# Mutations in a minibinder against a Thermaceae PD-(D/E)XK nuclease domain-containing protein

The target was a PD-(D/E)XK nuclease domain-containing protein from Thermaceae, or possibly one domain of it. Its site was largely helical and mixed aromatic, aliphatic and charged side chains.

Target sequence: MSASLRERIKFLLEQILKNCGLNDYVVQEEYLSPLGSAIRETGRRVDIAVLRKENGELKPYLYIECKEQKTSGSAEDKLFRALEEAKRDRLLGVHSIVVFSGAGFRQSYERWAMVEGFVREEYADLWFKRFFCRE

Starting minibinder, 91 residues: MKKEIKVGDVTVTMEIEGDLLAVELDSPDNRAVFLGVDKEVMVKKLEEGDVPKLSAGRFVYYFMSEEGKKAREEIRKVVEEFVEEYEEEQQ

Modelled complex:
């Protein structure tokens, strides 16, 4: 048995922040966004949020949603909703991505997701390094 | 293969690793990373003018402006030329 995608991505992210010596970031799971939701009155709960310390305050810096589909199905609707939330996050000044994994996504949806700036799990390590650890 | 070029206030860093094209956009107040995108798909989306949809953070606002629209077109050309240069080196 293996950890969930969310658990794998959180672990990976924390290791990268530590290895790059980045102490101004706090990682939280199930984070209720102060930006609200595009479609939910009760707000938006983000799988993984990276908060950055700015002038003594912790502010949202990067949102990460994790979507895993091991078998084919109707998960495409969830990707569309995640995209709309990510677009709103970006318009309000917070970086926002979806990390996705599994063989259940149709190839056309995978290509579409990558063009929208979402990240296949296999590339998350490189993405986080490039985003946080500019070397 | 890696290349860095400046378009206005935006530094564009491009790198190809195997089949992946990485494009980083960086400015004093903003950063965006595009990774895990097939080279052909990325070039096609740039031709369609979808760079703002690929941006994260406040680059969306910039690319909607008149100056940002010009920068977007220049960035598209730079990335396209980079991909072409890489492909020539593979022959």
């Amino acid at each position: 048995m293996s950890a969930s995608l969310r658990e794998r991505i959180k672990f990976l992210l924390e290791q990268i922040l530590k290895n790059c010596g980045l102490n101004d970031y706090v990682v939280q799971e199930e984070y209720l966004s102060p930006l609200g939701s595009a479609i939910r009155e009760t707000g938006r709960r983000v799988d993984i949020a990276v908060l950055r310390k700015e002038n003594g305050e912790l502010k949202p810096y990067l949102y990460i949603e994790c979507k895993e589909q091991k078998t084919s199905g109707s998960a495409e609707d969830k990707l569309f909703r995640a995209l709309e939330e990510a677009k709103r996050d970006r318009l309000l000044g917070v970086h926002s991505i979806v990390v996705f994994s599994g063989a259940g996504f149709r190839q056309s949806y995978e290509r579409w997701a990558m063009v929208e700036g979402f990240v296949r799990e296999e590339y998350a390590d490189l993405w986080f390094k490039r985003f946080f650890c500019r070397e | 293969m890696k290349k860095e070029i400046k378009v206005g206030d935006v530094t564009v860093t491009m790198e190809i690793e195997g089949d992946l094209l990485a494009v980083e956009l960086d400015s004093p107040d903003n950063r965006a990373v595009f990774l895990g995108v097939d080279k052909e798909v990325m070039v096609k989306k740039l031709e369609e003018g979808d760079v703002p949809k690929l941006s994260a953070g406040r680059f969306v606002y910039y690319f909607m402006s008149e100056e940002g629209k010009k920068a977007r077109e220049e960035i598209r050309k730079v990335v396209e030329e980079f991909v072409e240069e890489y492909e020539e080196e593979q022959q």

All structures and binding effects were computed, not measured. Each mutant was made from the best design so far, the incumbent, and compared with it.

## p.Val37Phe + p.Val41Glu

The binder's Val37 lay in a loop and Val41 in its first helix; neither had assignable contacts, as the starting design could not be placed reliably. Predicted binding was improved, and both mutations were kept. Phe37 rested against target Met114 and Tyr123, and Glu41 against target Val115. Either may have helped anchor the binder.

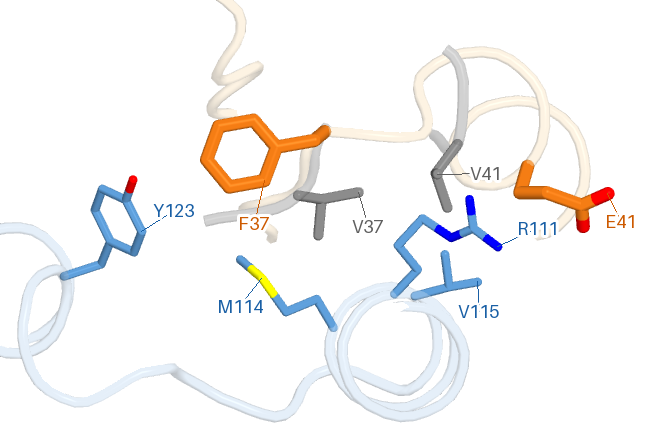
The p.Val37Phe + p.Val41Glu sites, old side chains gray and new ones orange, with target Arg111, Met114, Val115 and Tyr123 in blue. Throughout, dashed lines are the polar contacts of just the one model drawn; only those that persist from model to model count as bonds in the text.

## p.Ile5Val + p.Asp9Asn + p.Glu80Leu

These positions, in the binder's first strand, a loop and the third helix, made no lasting target contact. The mutant was predicted to bind far worse and was discarded. It had no dependable binding mode, which the contacts did not explain.

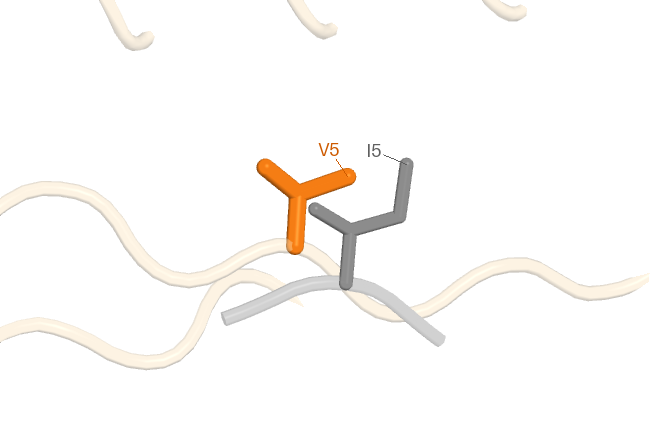
The p.Ile5Val site, with no target residue near enough to draw.

## p.Leu35Tyr + p.Ser55Leu

In the binder's loops, Leu35 lay against target Leu126 and Trp127, while Ser55 touched target Arg90 and made a backbone hydrogen bond to target His95. Predicted binding was greatly reduced, so the incumbent stayed. No reliable complex emerged; either larger side chain might have fitted poorly.

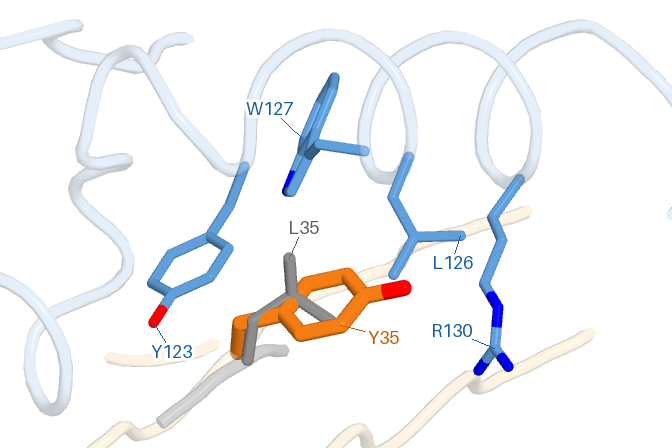
The p.Leu35Tyr site with target Tyr123, Leu126, Trp127 and Arg130.

## p.Phe37Val + p.Lys53Phe + p.Tyr61Lys

Binder Phe37 had covered target Met114 and Tyr123, and loop residue Lys53 had a backbone hydrogen bond to target Arg90. Tyr61, in the binder's second helix, bonded to the backbone of target Leu92 and touched Gly93 beside it. The combination was expected to enhance affinity and became the incumbent.

Phe53 settled against target Val115, Glu116 and Gly117, whereas Val37 only grazed its partners and Lys61 had none. Binder Glu24 and Val60 gained contact with target Arg130 and Arg90, respectively. The new packing plausibly outweighed the losses, though no single mutation could be credited.

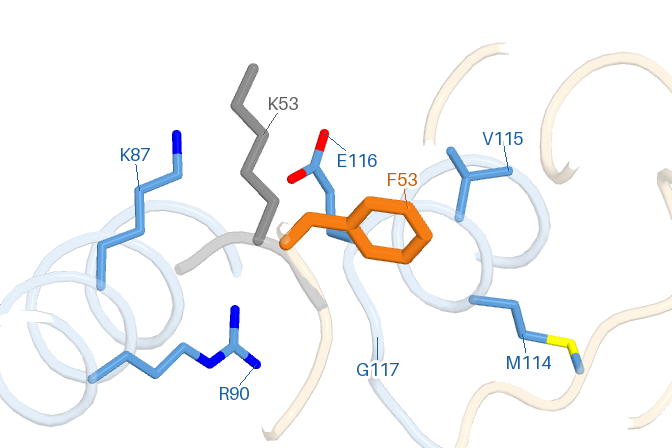
The p.Lys53Phe site with target residues including Arg90, Val115, Glu116 and Gly117.

## p.Leu35Ile + p.Phe53Lys + p.Ser55Ile

Binder Leu35 contacted target Leu126 and Trp127, Phe53 covered target Val115 to Gly117, and Ser55 only brushed the surface around target Arg90. Predicted binding was reduced, and the mutant was dropped. Ile35 kept the leucine's partners and added target Tyr123, but Lys53 scarcely reached target Arg90 and Ile55 lost contact. Binder Glu24 also lost its salt bridge to target Arg130. These losses may have exceeded the packing gained nearby.

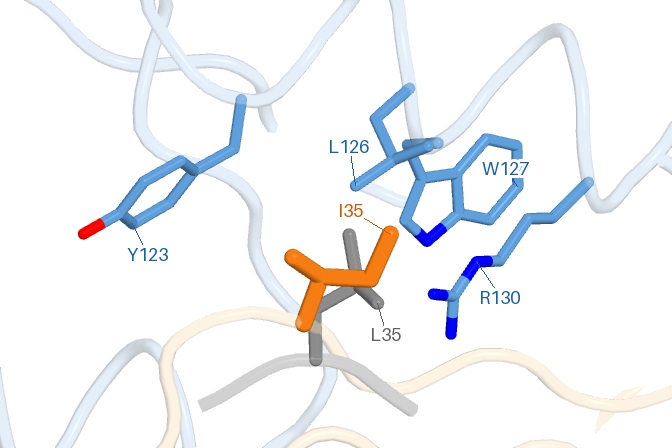
The p.Leu35Ile site with target Tyr123, Leu126, Trp127 and Arg130.

## p.Asp19Asn

Asp19 sat in a binder loop without a regular target partner. This mutant was predicted to bind better and was carried forward. Asn19 also stayed off the target, but binder Leu35, Val37 and Glu41 gained packing against target Tyr123, Met114 and Arg111, respectively, while binder Leu20 eased off that tyrosine. Removing the charge probably acted indirectly.

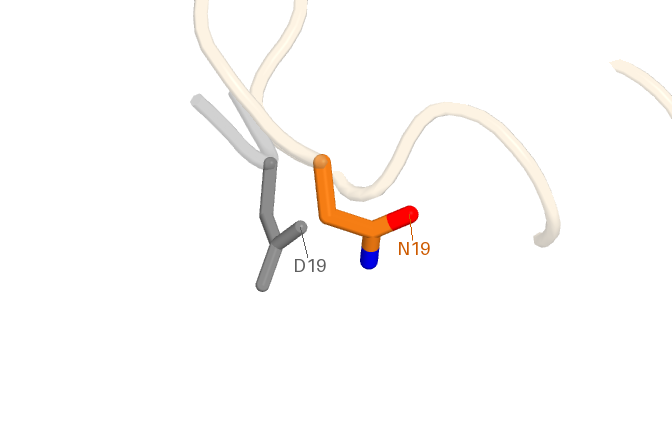
The p.Asp19Asn site, with the old binder laid onto the new pose and no target residue within drawing range.

## p.Ile5Val + p.Asp29Lys + p.Ser55Asp

Of these binder residues, only Ser55 engaged the target, through a backbone hydrogen bond to its Arg90. The mutations were expected to reduce affinity and were not kept. Asp55 merely skimmed that arginine, while Val5 and loop residue Lys29 remained uninvolved. The lost bond may have contributed.

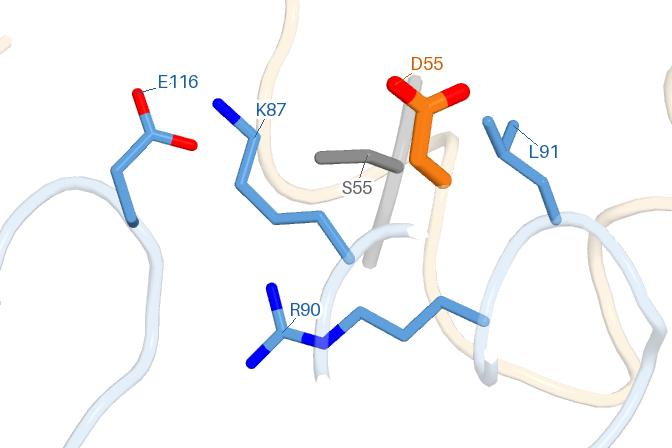
The p.Ser55Asp site with target Lys87, Arg90, Leu91 and Glu116.

## p.Ser55Asp

Here binder Ser55, with its backbone bond to target Arg90, was replaced alone. Predicted binding was reduced, leaving the incumbent in place. Asp55 lacked the bond, and binder Leu35 and Glu41 slipped off target Tyr123 and Arg111. In this background, aspartate seemed to shift the binder unfavorably despite new hydrogen bonds elsewhere.

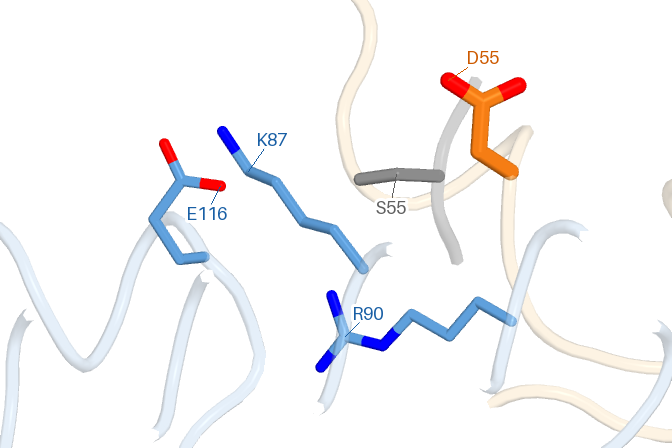
The p.Ser55Asp site with target Lys87, Arg90 and Glu116.

## p.Arg31His + p.Glu41Asp + p.Arg58Lys

Arg31, in the binder's fourth strand, hydrogen-bonded to the backbone of target Arg130 and Phe131. Binder Glu41 touched target Arg111 and Val115, and loop residue Arg58 lay along target Tyr61 and Gly93 to His95, bonding to the glycine's backbone. The mutant was predicted to bind much worse and was rejected.

His31 kept only the bond to target Arg130, and Asp41 formed a salt bridge with target Arg111 but left the valine. Lys58 lost its packing and bond, yet stayed near the positive target Arg52. Side-chain reach and shape apparently mattered beyond charge.

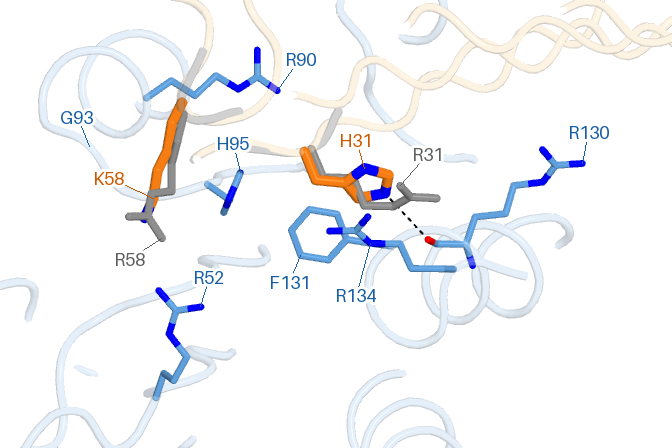
The p.Arg31His + p.Arg58Lys sites with target residues including Arg52, Gly93, Arg130 and Phe131.

## p.Leu35Ser

Binder Leu35 was nestled among target Tyr123, Leu126 and Trp127. Predicted binding was sharply reduced, and leucine was retained. The mutant could not be positioned with confidence, probably because a small polar serine could not cover this hydrophobic patch.

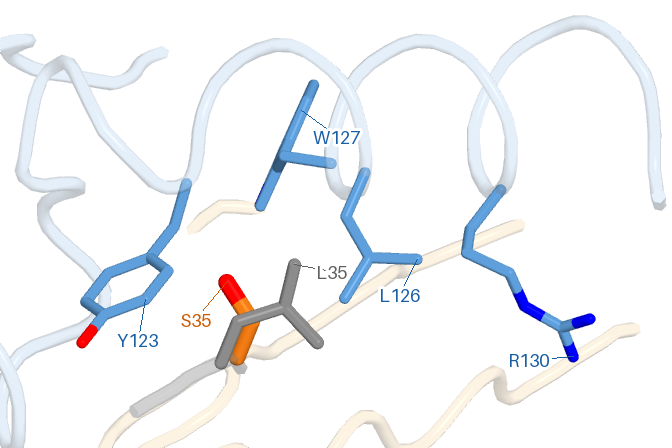
The p.Leu35Ser site with target Tyr123, Leu126, Trp127 and Arg130.

## p.Val60Leu

Val60, in the binder's second helix, touched target Leu91. The mutation was expected to reduce affinity substantially and was set aside. Leu60 kept that contact, but binder Phe34 and Glu41 lost packing against target Val115 and Arg111, and binder Arg58 lost its bond to target Gly93. The extra bulk may have nudged the binder out of position.

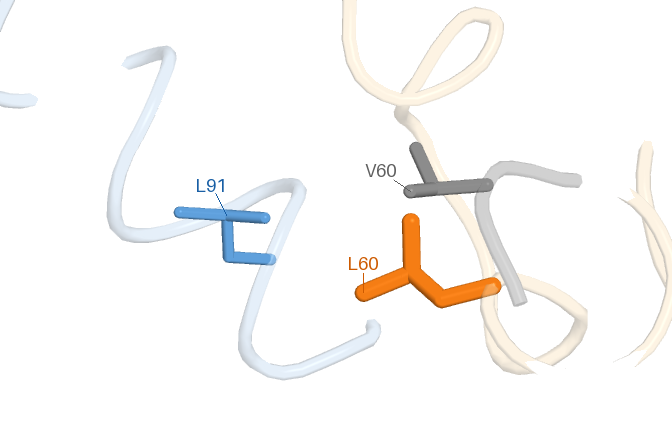
The p.Val60Leu site with target Leu91, the old binder laid onto the new pose.

## p.Glu15Asn

Glu15, in the binder's second strand, formed a salt bridge with target Arg130. Predicted binding was strongly reduced, so glutamate stayed. Asn15 still touched the arginine but offered no opposing charge, which was the likely cost; packing also rearranged around target Tyr123.

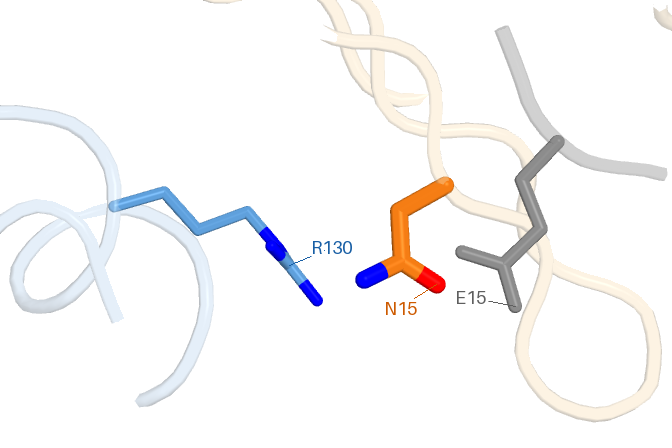
The p.Glu15Asn site with target Arg130.

## p.Glu24Met + p.Asp26Glu + p.Arg58Phe

In the binder's third strand, Glu24 and Asp26 formed salt bridges with target Arg130 and Arg134, respectively; binder Arg58 held target Tyr61 and Gly93 to His95. This mutant was predicted to bind far worse and was not adopted. Glu26 preserved its bridge, but Met24 hardly met the target and Phe58 disengaged. Either loss could have been responsible.

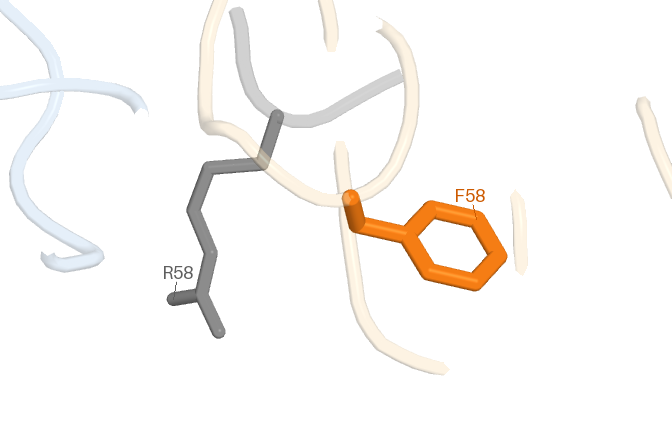
The p.Arg58Phe site, with the old binder laid onto the new pose and no target residue close enough to show.

## p.Arg31Glu + p.Phe34Arg + p.Glu41Arg

Binder Arg31 bonded to the target backbone and leaned on target Phe131 and Arg134. Phe34, on the same binder strand, touched target Val115 and Gly117, and binder Glu41 touched target Arg111 and Val115. Predicted binding was severely reduced, and the incumbent stood. No trustworthy arrangement was found. Lost hydrogen bonds, lost aromatic packing or repulsion from target Arg111 could each have contributed.

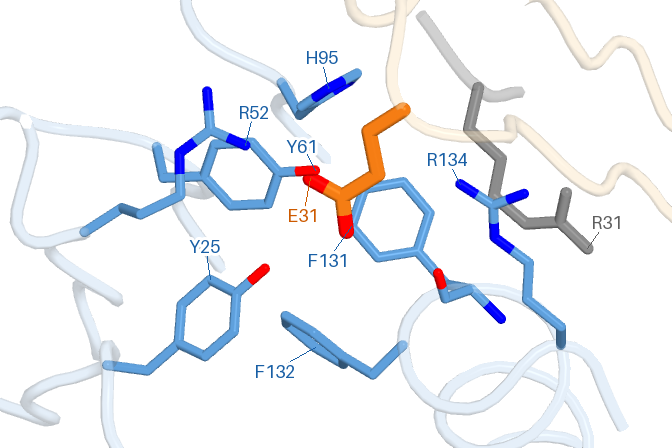
The p.Arg31Glu site, laid onto the earlier design's pose, with target residues including Phe131, Phe132 and Arg134.

## p.Leu20Ile + p.Val51Ser + p.Ser55Asp

Leu20, in the binder's third strand, grazed target Tyr123; in the binder's loop, Val51 had no consistent partner and Ser55 had its backbone bond to target Arg90. Together the mutations were expected to enhance affinity, and all were kept.

Ile20 and Ser51 added no contacts, but Asp55 now retained the backbone bond and formed a salt bridge with target Lys87. Since aspartate alone had reduced predicted binding, one or both companions may have let the loop accommodate it.

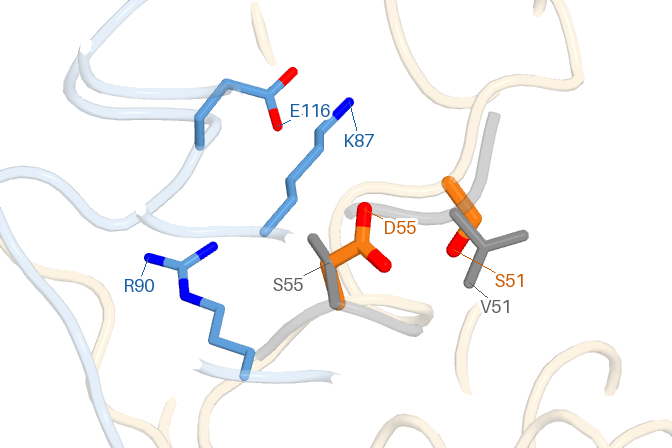
The p.Val51Ser + p.Ser55Asp sites with target Lys87, Arg90 and Glu116.

## p.Ile20Leu + p.Glu41Val + p.Asp55Ser

Binder Ile20 brushed target Tyr123, Glu41 lay against target Arg111 and Val115, and Asp55 engaged target Lys87 and Arg90. The mutant was predicted to bind worse and was dropped. Leu20 and Val41 kept the same partners, while Ser55 preserved only the backbone bond. The missing salt bridge was a plausible cause, although it was not isolated.

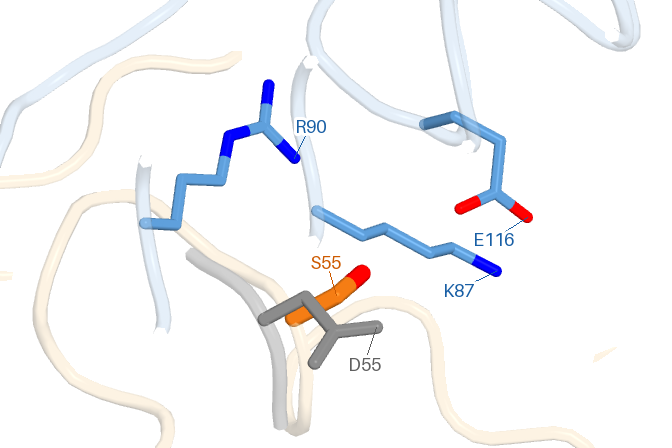
The p.Asp55Ser site with target Lys87, Arg90 and Glu116.

## p.Glu15Tyr

Binder Glu15 was paired with target Arg130. Predicted binding was greatly reduced, and the mutation was not kept. Tyr15 made only glancing contact, and binder Arg58 loosened its hold on target Val94 and His95. As with asparagine, losing the negative charge probably mattered.

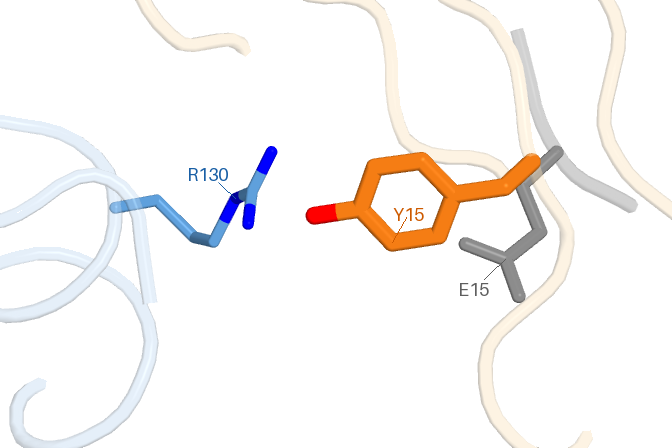
The p.Glu15Tyr site with target Arg130.

## The resulting design and what the predictions favored

The best design carried p.Asp19Asn + p.Leu20Ile + p.Val41Glu + p.Val51Ser + p.Lys53Phe + p.Ser55Asp + p.Tyr61Lys. It was predicted to bind far better than the start, with a confidently modelled interface.

Final sequence: MKKEIKVGDVTVTMEIEGNILAVELDSPDNRAVFLGVDKEEMVKKLEEGDSPFLDAGRFVKYFMSEEGKKAREEIRKVVEEFVEEYEEEQQ

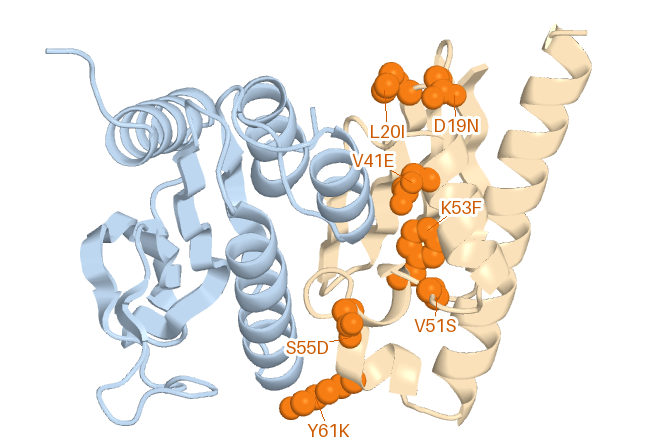
The whole final complex, target pale blue and binder pale orange, with side chains that differ from the start as orange spheres.

The predictions favored hydrophobic packing supported by acidic side chains. Binder Leu35 covered target Tyr123, Leu126 and Trp127, and binder Val33 lay against target Trp127, Arg130 and Phe131. Binder Phe34, Val37, Glu41, Met42 and Pro52 gathered around target Val115. Binder Glu15, Asp26 and Asp55 paired with target Arg130, Arg134 and Lys87, respectively, and binder Lys45 with target Glu116. Arginines at binder positions 31 and 58 supplied packing and hydrogen bonds to the target backbone, though neither was mutated alone.

Single mutations most clearly supported a negative glutamate at binder position 15, a hydrophobic leucine at 35 and a compact valine at 60. The predictions argued against neutralizing 15, making 35 small and polar, enlarging 60, or introducing Asp55 without p.Leu20Ile + p.Val51Ser.